The binder covers a patch where a helix runs beside a strand on the target, a muconolactone isomerase domain-containing protein from Cyanobacteriota. This surface mixes nonpolar side chains with polar groups available for hydrogen bonding.

Target sequence: MNRYMVEVTLSGVDPNQFETLAAKEQEVVAELTKTGFIEQIYVRNDLSGAYLVVEERDESYVRQQFNRFPLFPYMTLKLVQLQNQS

Starting binder, a 125-residue nanobody: QVQLQESGGGLVQAGGSLRLSCAASGRFFYILGMGWFRQAPGKEREFVATINFYDDKTYYTDSVKGRFTISRDNAKNTVYLQMNSLKPDDTAVYYCAARFNPRLDPRNQNNYNYWGQGTQVTVSS

This is the structural model for those sequences.
Amino acid sequence: MNRYMVEVTLSGVDPNQFETLAAKEQEVVAELTKTGFIEQIYVRNDLSGAYLVVEERDESYVRQQFNRFPLFPYMTLKLVQLQNQS
Amino acid sequence: QVQLQESGGGLVQAGGSLRLSCAASGRFFYILGMGWFRQAPGKEREFVATINFYDDKTYYTDSVKGRFTISRDNAKNTVYLQMNSLKPDDTAVYYCAARFNPRLDPRNQNNYNYWGQGTQVTVSS
């Protein structure tokens, strides 16, 4: 299992759809926190995105988990692998 | 922007009950817990209760255990604080707060990202 910092940037979200999509995304985030995929979350002050510390087998599995987010079509993701904590 | 709106405060006799509500509205991202803090005149704001949205685990300060119950509406970003057997020492402004990070201590007010304006609870003897 590897740890990643995932930088999420949102763009192009239809304002009329955002509240509905964000509510559904909240449910996915809660589920993925419970499974242990999401370890930490930091939301940007301007709400343009967030930074997530996640744990998964590799980058392809990380990206697969992000497909579950309703806001995924509007995300740009940058992944950086972190050292594992002992 | 996330806005938190408290309701349900007021004046009640000792031994009575009140139910506080807090609703999160507006544009928000990744709320994973909500809770309540209170501040009596001349005192520092103190932790009361919080609930995790991802596993529904609850935490209470010792002075309210057995009397206060925190709960939430699963379909909404709304939390409730049922306050029973109220005492004059419970008199305070009660603040709702919301947090993103599941790994930080939920009793520490510095780990909360959004705050309501507060609602007054007054318990008369």

Numbering is sequential along each chain, with no antibody scheme. Initially, the binder's CDR1 loop spans the target's helix (around Q26 and V29) and strand (I41 and V43). CDR2 rests farther along the helix, and CDR3 lies mainly along the strand. All structures and outcomes here are computational predictions, not measurements.

## Mutant 1: G26Q and Y30P

In CDR1, G26 only grazes target E19, while Y30 hydrogen-bonds to target E25 and Q26 and nestles against V29, I41, V43 and A50. When G26Q and Y30P are modeled together, the complex is destabilized. No reliable binding pose emerges. Losing the tyrosine is the likelier cause, though neither edit is tested alone. The starting design remains the baseline, the best design so far.

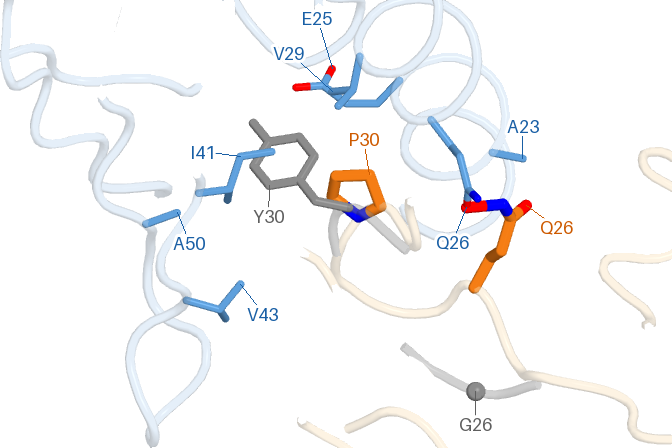
Y30P and G26Q near target E25, Q26, V29, I41 and V43, with old side chains gray, new ones orange and target residues blue. These views use one predicted model apiece and draw its polar contacts as dashes; the text goes by what most predictions agree on, which may be fewer bonds.

## Mutant 2: F100L

F100, in CDR3, lies against target V43. F100L gives a better predicted binder and becomes the baseline. The leucine makes no consistent target contact. Binder F29 gains target L47, while binder Y30 gains packing with target Q26 but loses E25 and A50. A smaller residue may let the loops settle differently, but these contacts do not clearly explain the gain.

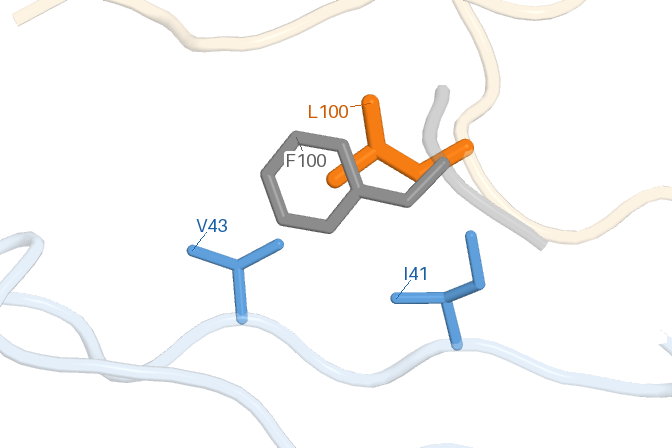
F100L beside target I41 and V43.

## Mutant 3: L104V

L104V shortens a CDR3 residue with no lasting hold on the target. Binding holds about steady, per the model, and the edit is not kept. Neighboring contacts shift, with binder R103 gaining hydrogen bonds to the backbone of target T33 and I38. The valine itself stays disengaged, probably why it matters little.

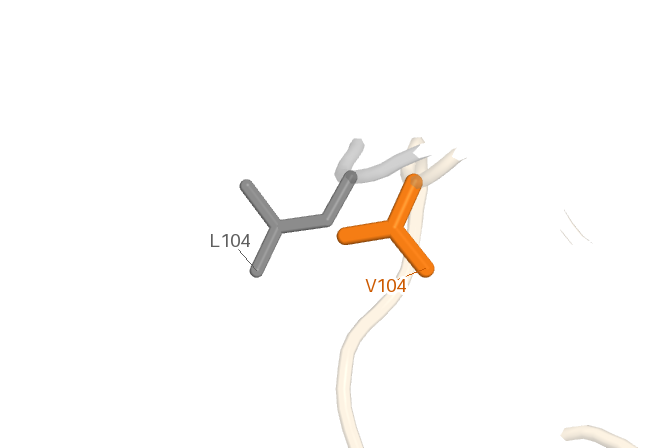
L104V, with no target residue near enough to draw.

## Mutant 4: R27D and Y30L

In CDR1, R27 touches target F18 and L47, and Y30 touches target Q26, V29, I41 and V43. Relative to the baseline, R27D with Y30L is predicted to strongly disfavor complex formation. The binder cannot be placed with confidence. Leucine may fill the ring's space poorly, or the charge reversal may be costly.

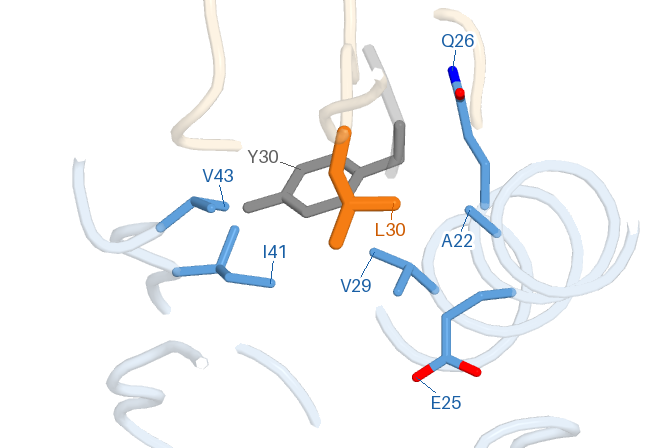
Y30L among target Q26, V29, I41 and V43.

## Mutant 5: Y54L

Y54, in CDR2, rests on A30 and T33 of the target helix. With Y54L, the binder is expected to bind far less tightly. Its position becomes uncertain. Branched leucine may cover these small helix residues less well than a flat ring does.

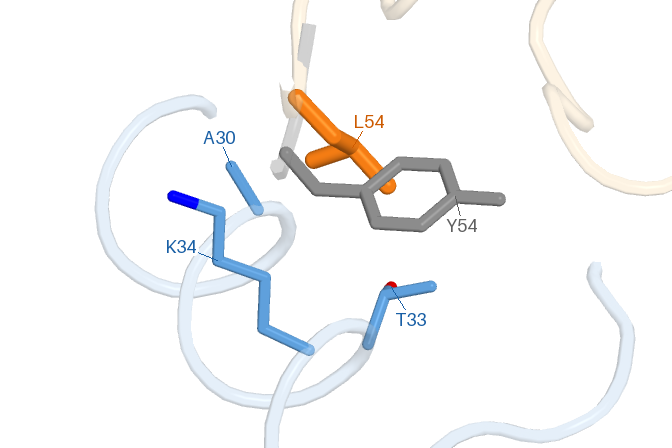
Y54L beside target A30, T33 and K34.

## Mutant 6: Y54S

Y54S replaces the same ring over target A30 and T33 with a short hydroxyl-bearing side chain. The modeled complex is greatly destabilized and has no dependable pose. Serine probably can neither cover the helix nor put its hydroxyl where tyrosine does.

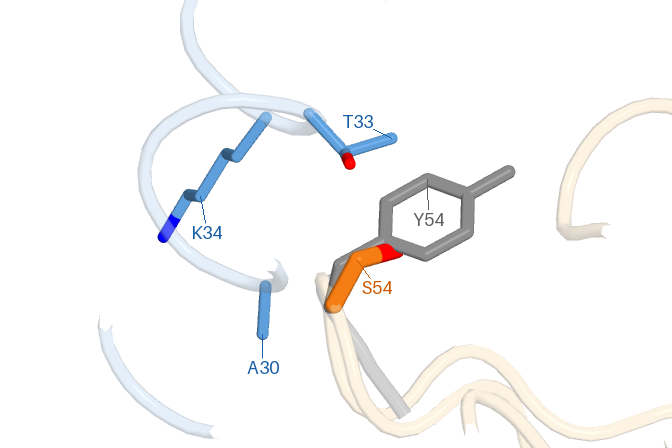
Y54S near target A30, T33 and K34.

## Mutant 7: Y30I

Y30I changes only the CDR1 tyrosine that meets target Q26, V29, I41 and V43. The prediction is a worse binder, with no well-defined placement. Hydrophobicity alone seems insufficient here, perhaps because isoleucine is short and branches close to the backbone.

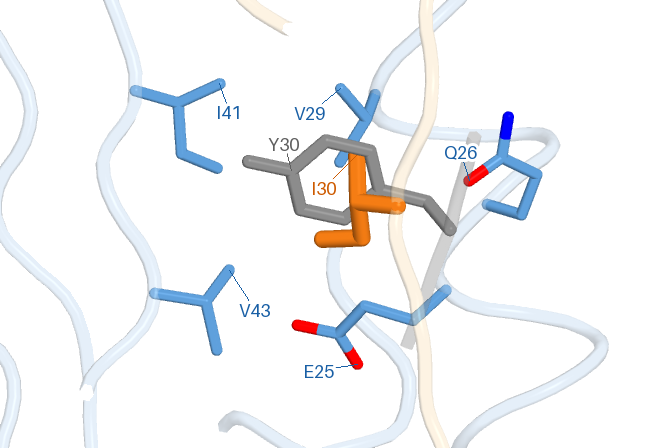
Y30I among target E25, Q26, V29, I41 and V43.

## Mutant 8: P102A

P102A removes the CDR3 proline that leans on target T33. Binding drops, per the model, and the interface is unresolved. Proline's ring both packs and restricts the backbone, so alanine may lose contact while loosening the loop.

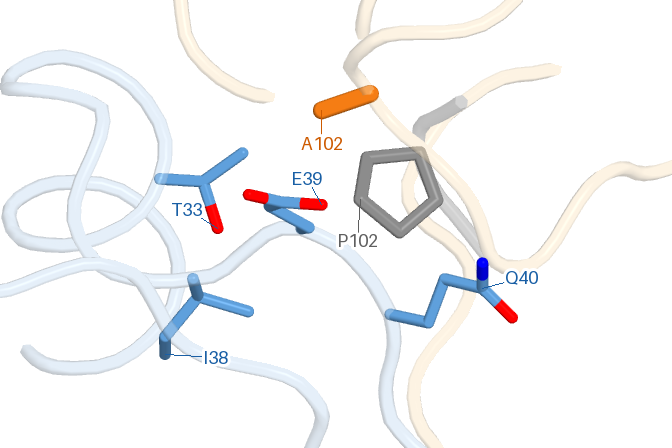
P102A near target T33, I38, E39 and Q40.

## Mutant 9: F28T and P102L

Binder F28, in CDR1, brushes target F18 and A22, and binder P102 meets target T33. Against the baseline, F28T with P102L seems to strongly disfavor the modeled complex. No trustworthy pose results. Proline's shape may again be missed, but the lost phenylalanine could contribute too.

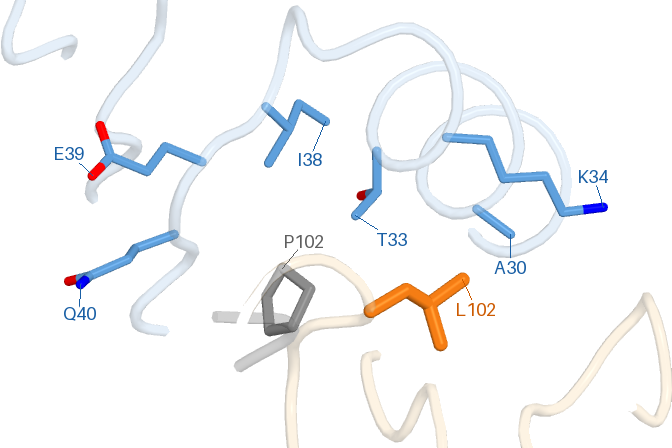
P102L near target T33, K34, I38, E39 and Q40.

## Mutant 10: R103Y

R103, in CDR3, lies against target E39. With R103Y, the binder is expected to bind much less tightly, and its contacts cannot be assigned reliably. A flexible, positive side chain plausibly suits this acidic neighbor better than a neutral ring, although the baseline shows packing there rather than a salt bridge.

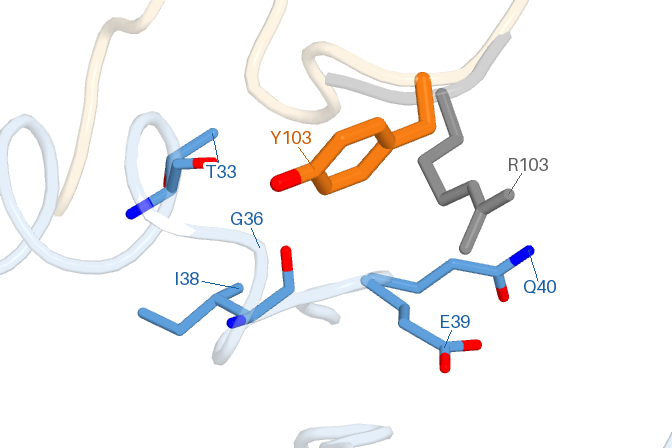
R103Y laid onto the earlier design's pose, near target T33, I38 and E39.

## Mutant 11: N101L

N101, in CDR3, touches target Q40 and hydrogen-bonds to target Y42. When N101L is modeled, the complex is destabilized, leaving the pose in doubt. Leucine is close to asparagine in shape but its side chain cannot hydrogen-bond, which suggests that the amide matters.

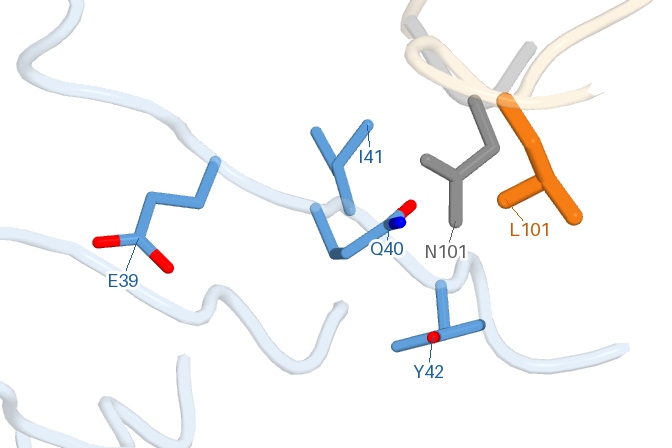
N101L beside target Q40, I41 and Y42.

## Mutant 12: F29P

F29, in CDR1, sits among the target's nonpolar L10, F18, V43, L47 and L71. F29P yields a far worse predicted binder, with no settled pose. Proline removes both the aromatic ring and a backbone NH, so it may sacrifice packing and distort the loop next to binder Y30.

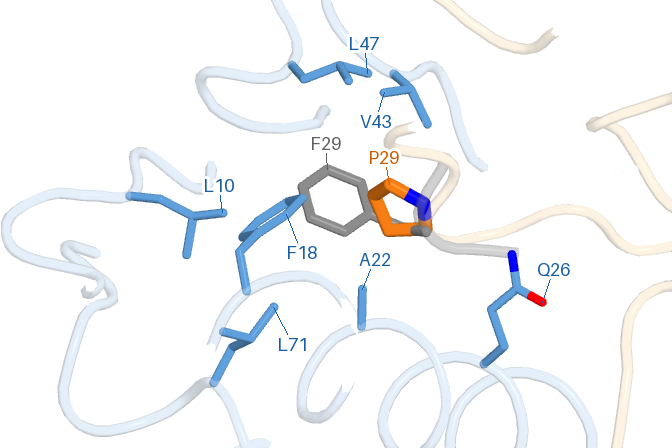
F29P among target L10, F18, V43, L47 and L71.

## Mutant 13: L100N

L100N puts an amide in place of the CDR3 leucine, which has no regular target contact. Binding rises sharply, per the model, and this mutant becomes the baseline. N100 touches target V43, and binder Y30 recovers its hydrogen bond to target E25 and its packing with E25 and A50. Binder F29 releases target L47, and binder Y30 stops packing against target Q26.

A compact polar residue may help the loops seat well. The recovered contacts cannot be the whole explanation, since the starting design has them too.

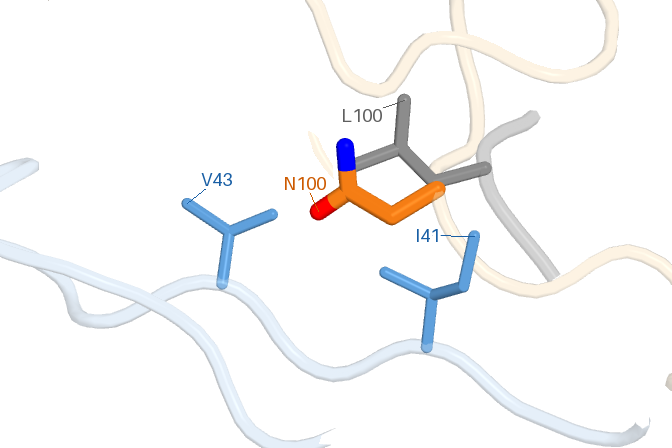
L100N beside target I41 and V43.

## Mutant 14: Y30N

Binder Y30 now hydrogen-bonds to target E25 and presses against V29, I41 and A50. Relative to the baseline, Y30N is predicted to weigh heavily against complex formation. No convincing pose remains. Asparagine can hydrogen-bond, but probably lacks the reach and nonpolar surface this site needs.

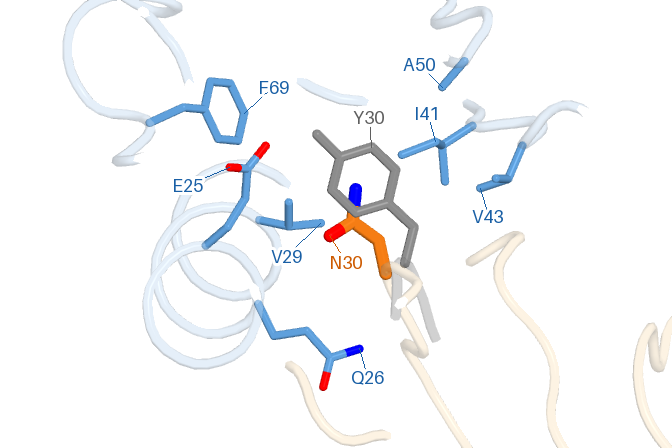
Y30N among target E25, V29, I41 and A50.

## Mutant 15: F29T

In this baseline, binder F29 only skims target Q26. With F29T, the binder is expected to bind less tightly. Threonine skims the same residue, so the contacts do not explain the loss.

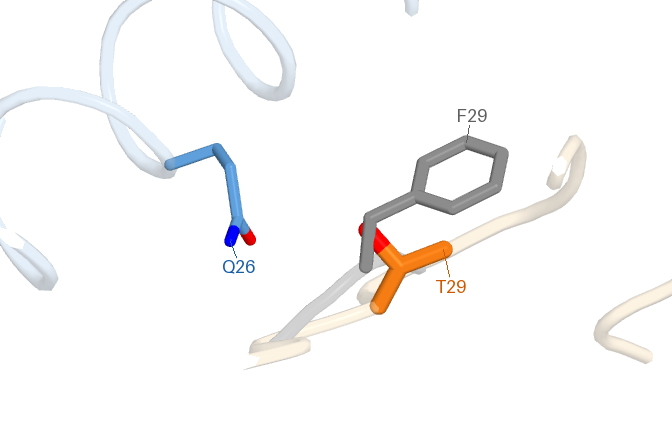
F29T beside target Q26.

## Mutant 16: R27I and F53L

R27, in CDR1, rests on target F18, while F53, in CDR2, lightly touches target Q26 and A30. When R27I and F53L are modeled together, the complex is stabilized, and both join the baseline. I27 contacts target F18, E19 and L47, L53 just grazes target A30, and binder F29 gains target A22. Better nonpolar packing by isoleucine is a plausible reason, but neither edit can be credited separately.

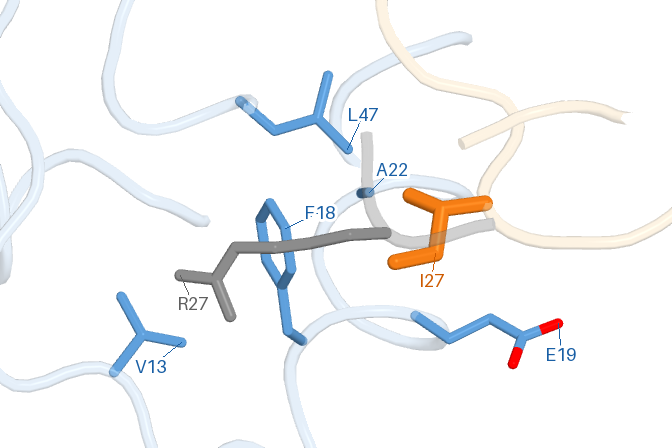
R27I near target F18, E19, A22 and L47.

## Mutant 17: F28T and Y54F

Binder F28 now lies against target Q26, and binder Y54 against target A30, T33 and K34. F28T with Y54F makes a far worse predicted binder, whose placement is unclear. The tyrosine hydroxyl may matter, but F28T also appears in the large loss of mutant 9 and could be responsible.

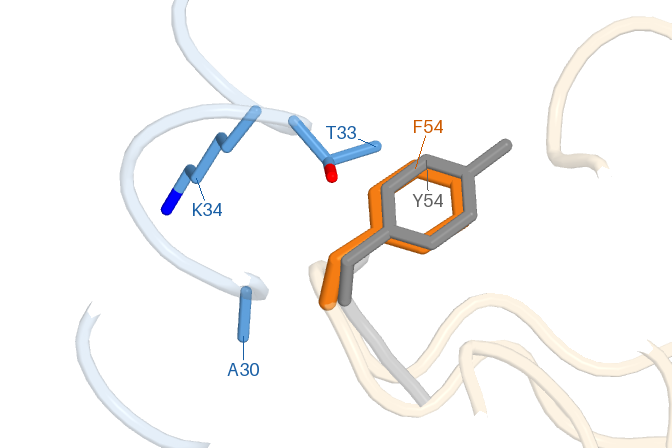
Y54F beside target A30, T33 and K34.

## Mutant 18: Y30F

Y30F removes the hydroxyl that links binder Y30 to target E25, leaving the ring that meets target V29, I41, V43 and A50. Binding falls, per the model. Phenylalanine keeps that nonpolar packing and the backbone hydrogen bond to target Q26, but loses E25. Elsewhere, binder Q1 gains target L47 and binder L32 loses target A30. With so much preserved, the missing hydrogen bond is the likely cause.

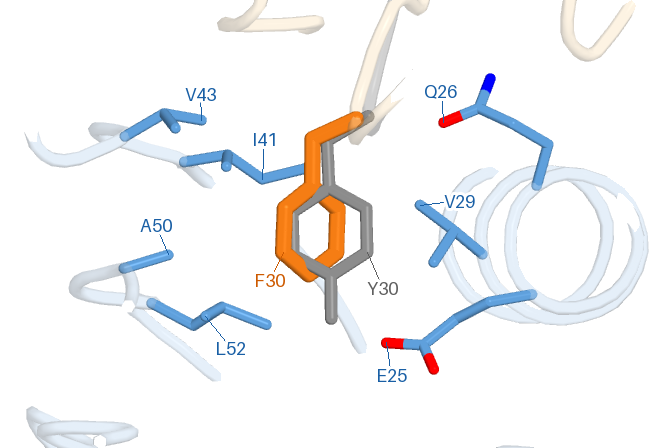
Y30F among target E25, Q26, V29, I41, V43 and A50.

## Mutant 19: N101M

Binder N101 touches target Q40 and now hydrogen-bonds to both Y42 and the I41 backbone of the target. Compared with the baseline, N101M is predicted to strongly disfavor complex formation. Methionine rests against target Y42 but makes neither bond. As with N101L, a nonpolar side chain seems a poor substitute for the amide.

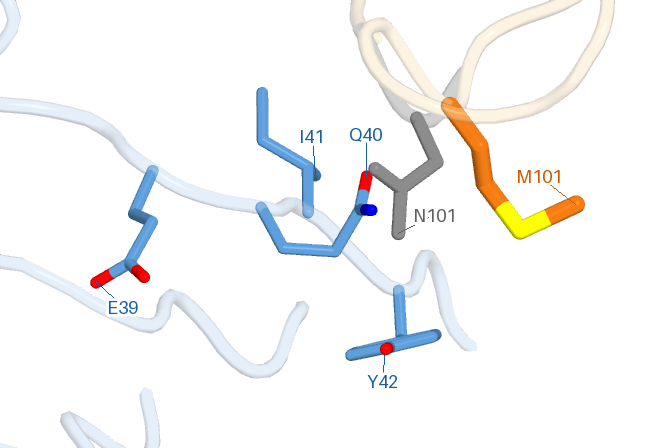
N101M beside target Q40, I41 and Y42.

## The final design and what the target wants

The best design is mutant 16, which carries R27I, F53L and F100N, the last reached by way of leucine. It is predicted to bind far better than the starting design, and its interface is modeled with confidence.

Final sequence: QVQLQESGGGLVQAGGSLRLSCAASGIFFYILGMGWFRQAPGKEREFVATINLYDDKTYYTDSVKGRFTISRDNAKNTVYLQMNSLKPDDTAVYYCAARNNPRLDPRNQNNYNYWGQGTQVTVSS

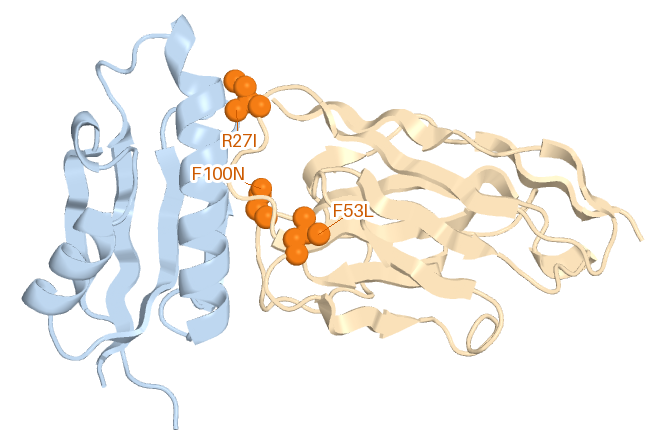
The final complex, with the target pale blue, the binder pale orange and side chains that differ from the start as orange spheres.

In CDR1, the predictions favor tyrosine at binder position 30, with its ring against target V29, I41, V43 and A50 and its hydroxyl reaching target E25. They also favor phenylalanine at 29, which ends up against target F18, A22, V43 and L71. Nonpolar isoleucine at 27, beside target F18 and L47, is favored together with leucine at 53. Binder F28 is worth keeping, though it is never edited alone.

In CDR2, they favor tyrosine at 54, over target A30, T33 and K34. In CDR3, they favor compact asparagine at 100 and a hydrogen-bonding asparagine at 101, facing target I41 and Y42. Next come rigid proline at 102 and arginine at 103, which lies against target E39 and bonds to the backbone of target T33 and I38. Binder position 104 accepts leucine or valine.

The predictions argue against putting proline at binder position 29 or 30, shrinking the aromatic residues at 29, 30 or 54, making 101 nonpolar, or giving up P102 or R103. Overall, they favor aromatic packing along the helix and between helix and strand, with polar side chains kept where they can reach the target's hydrogen-bonding groups.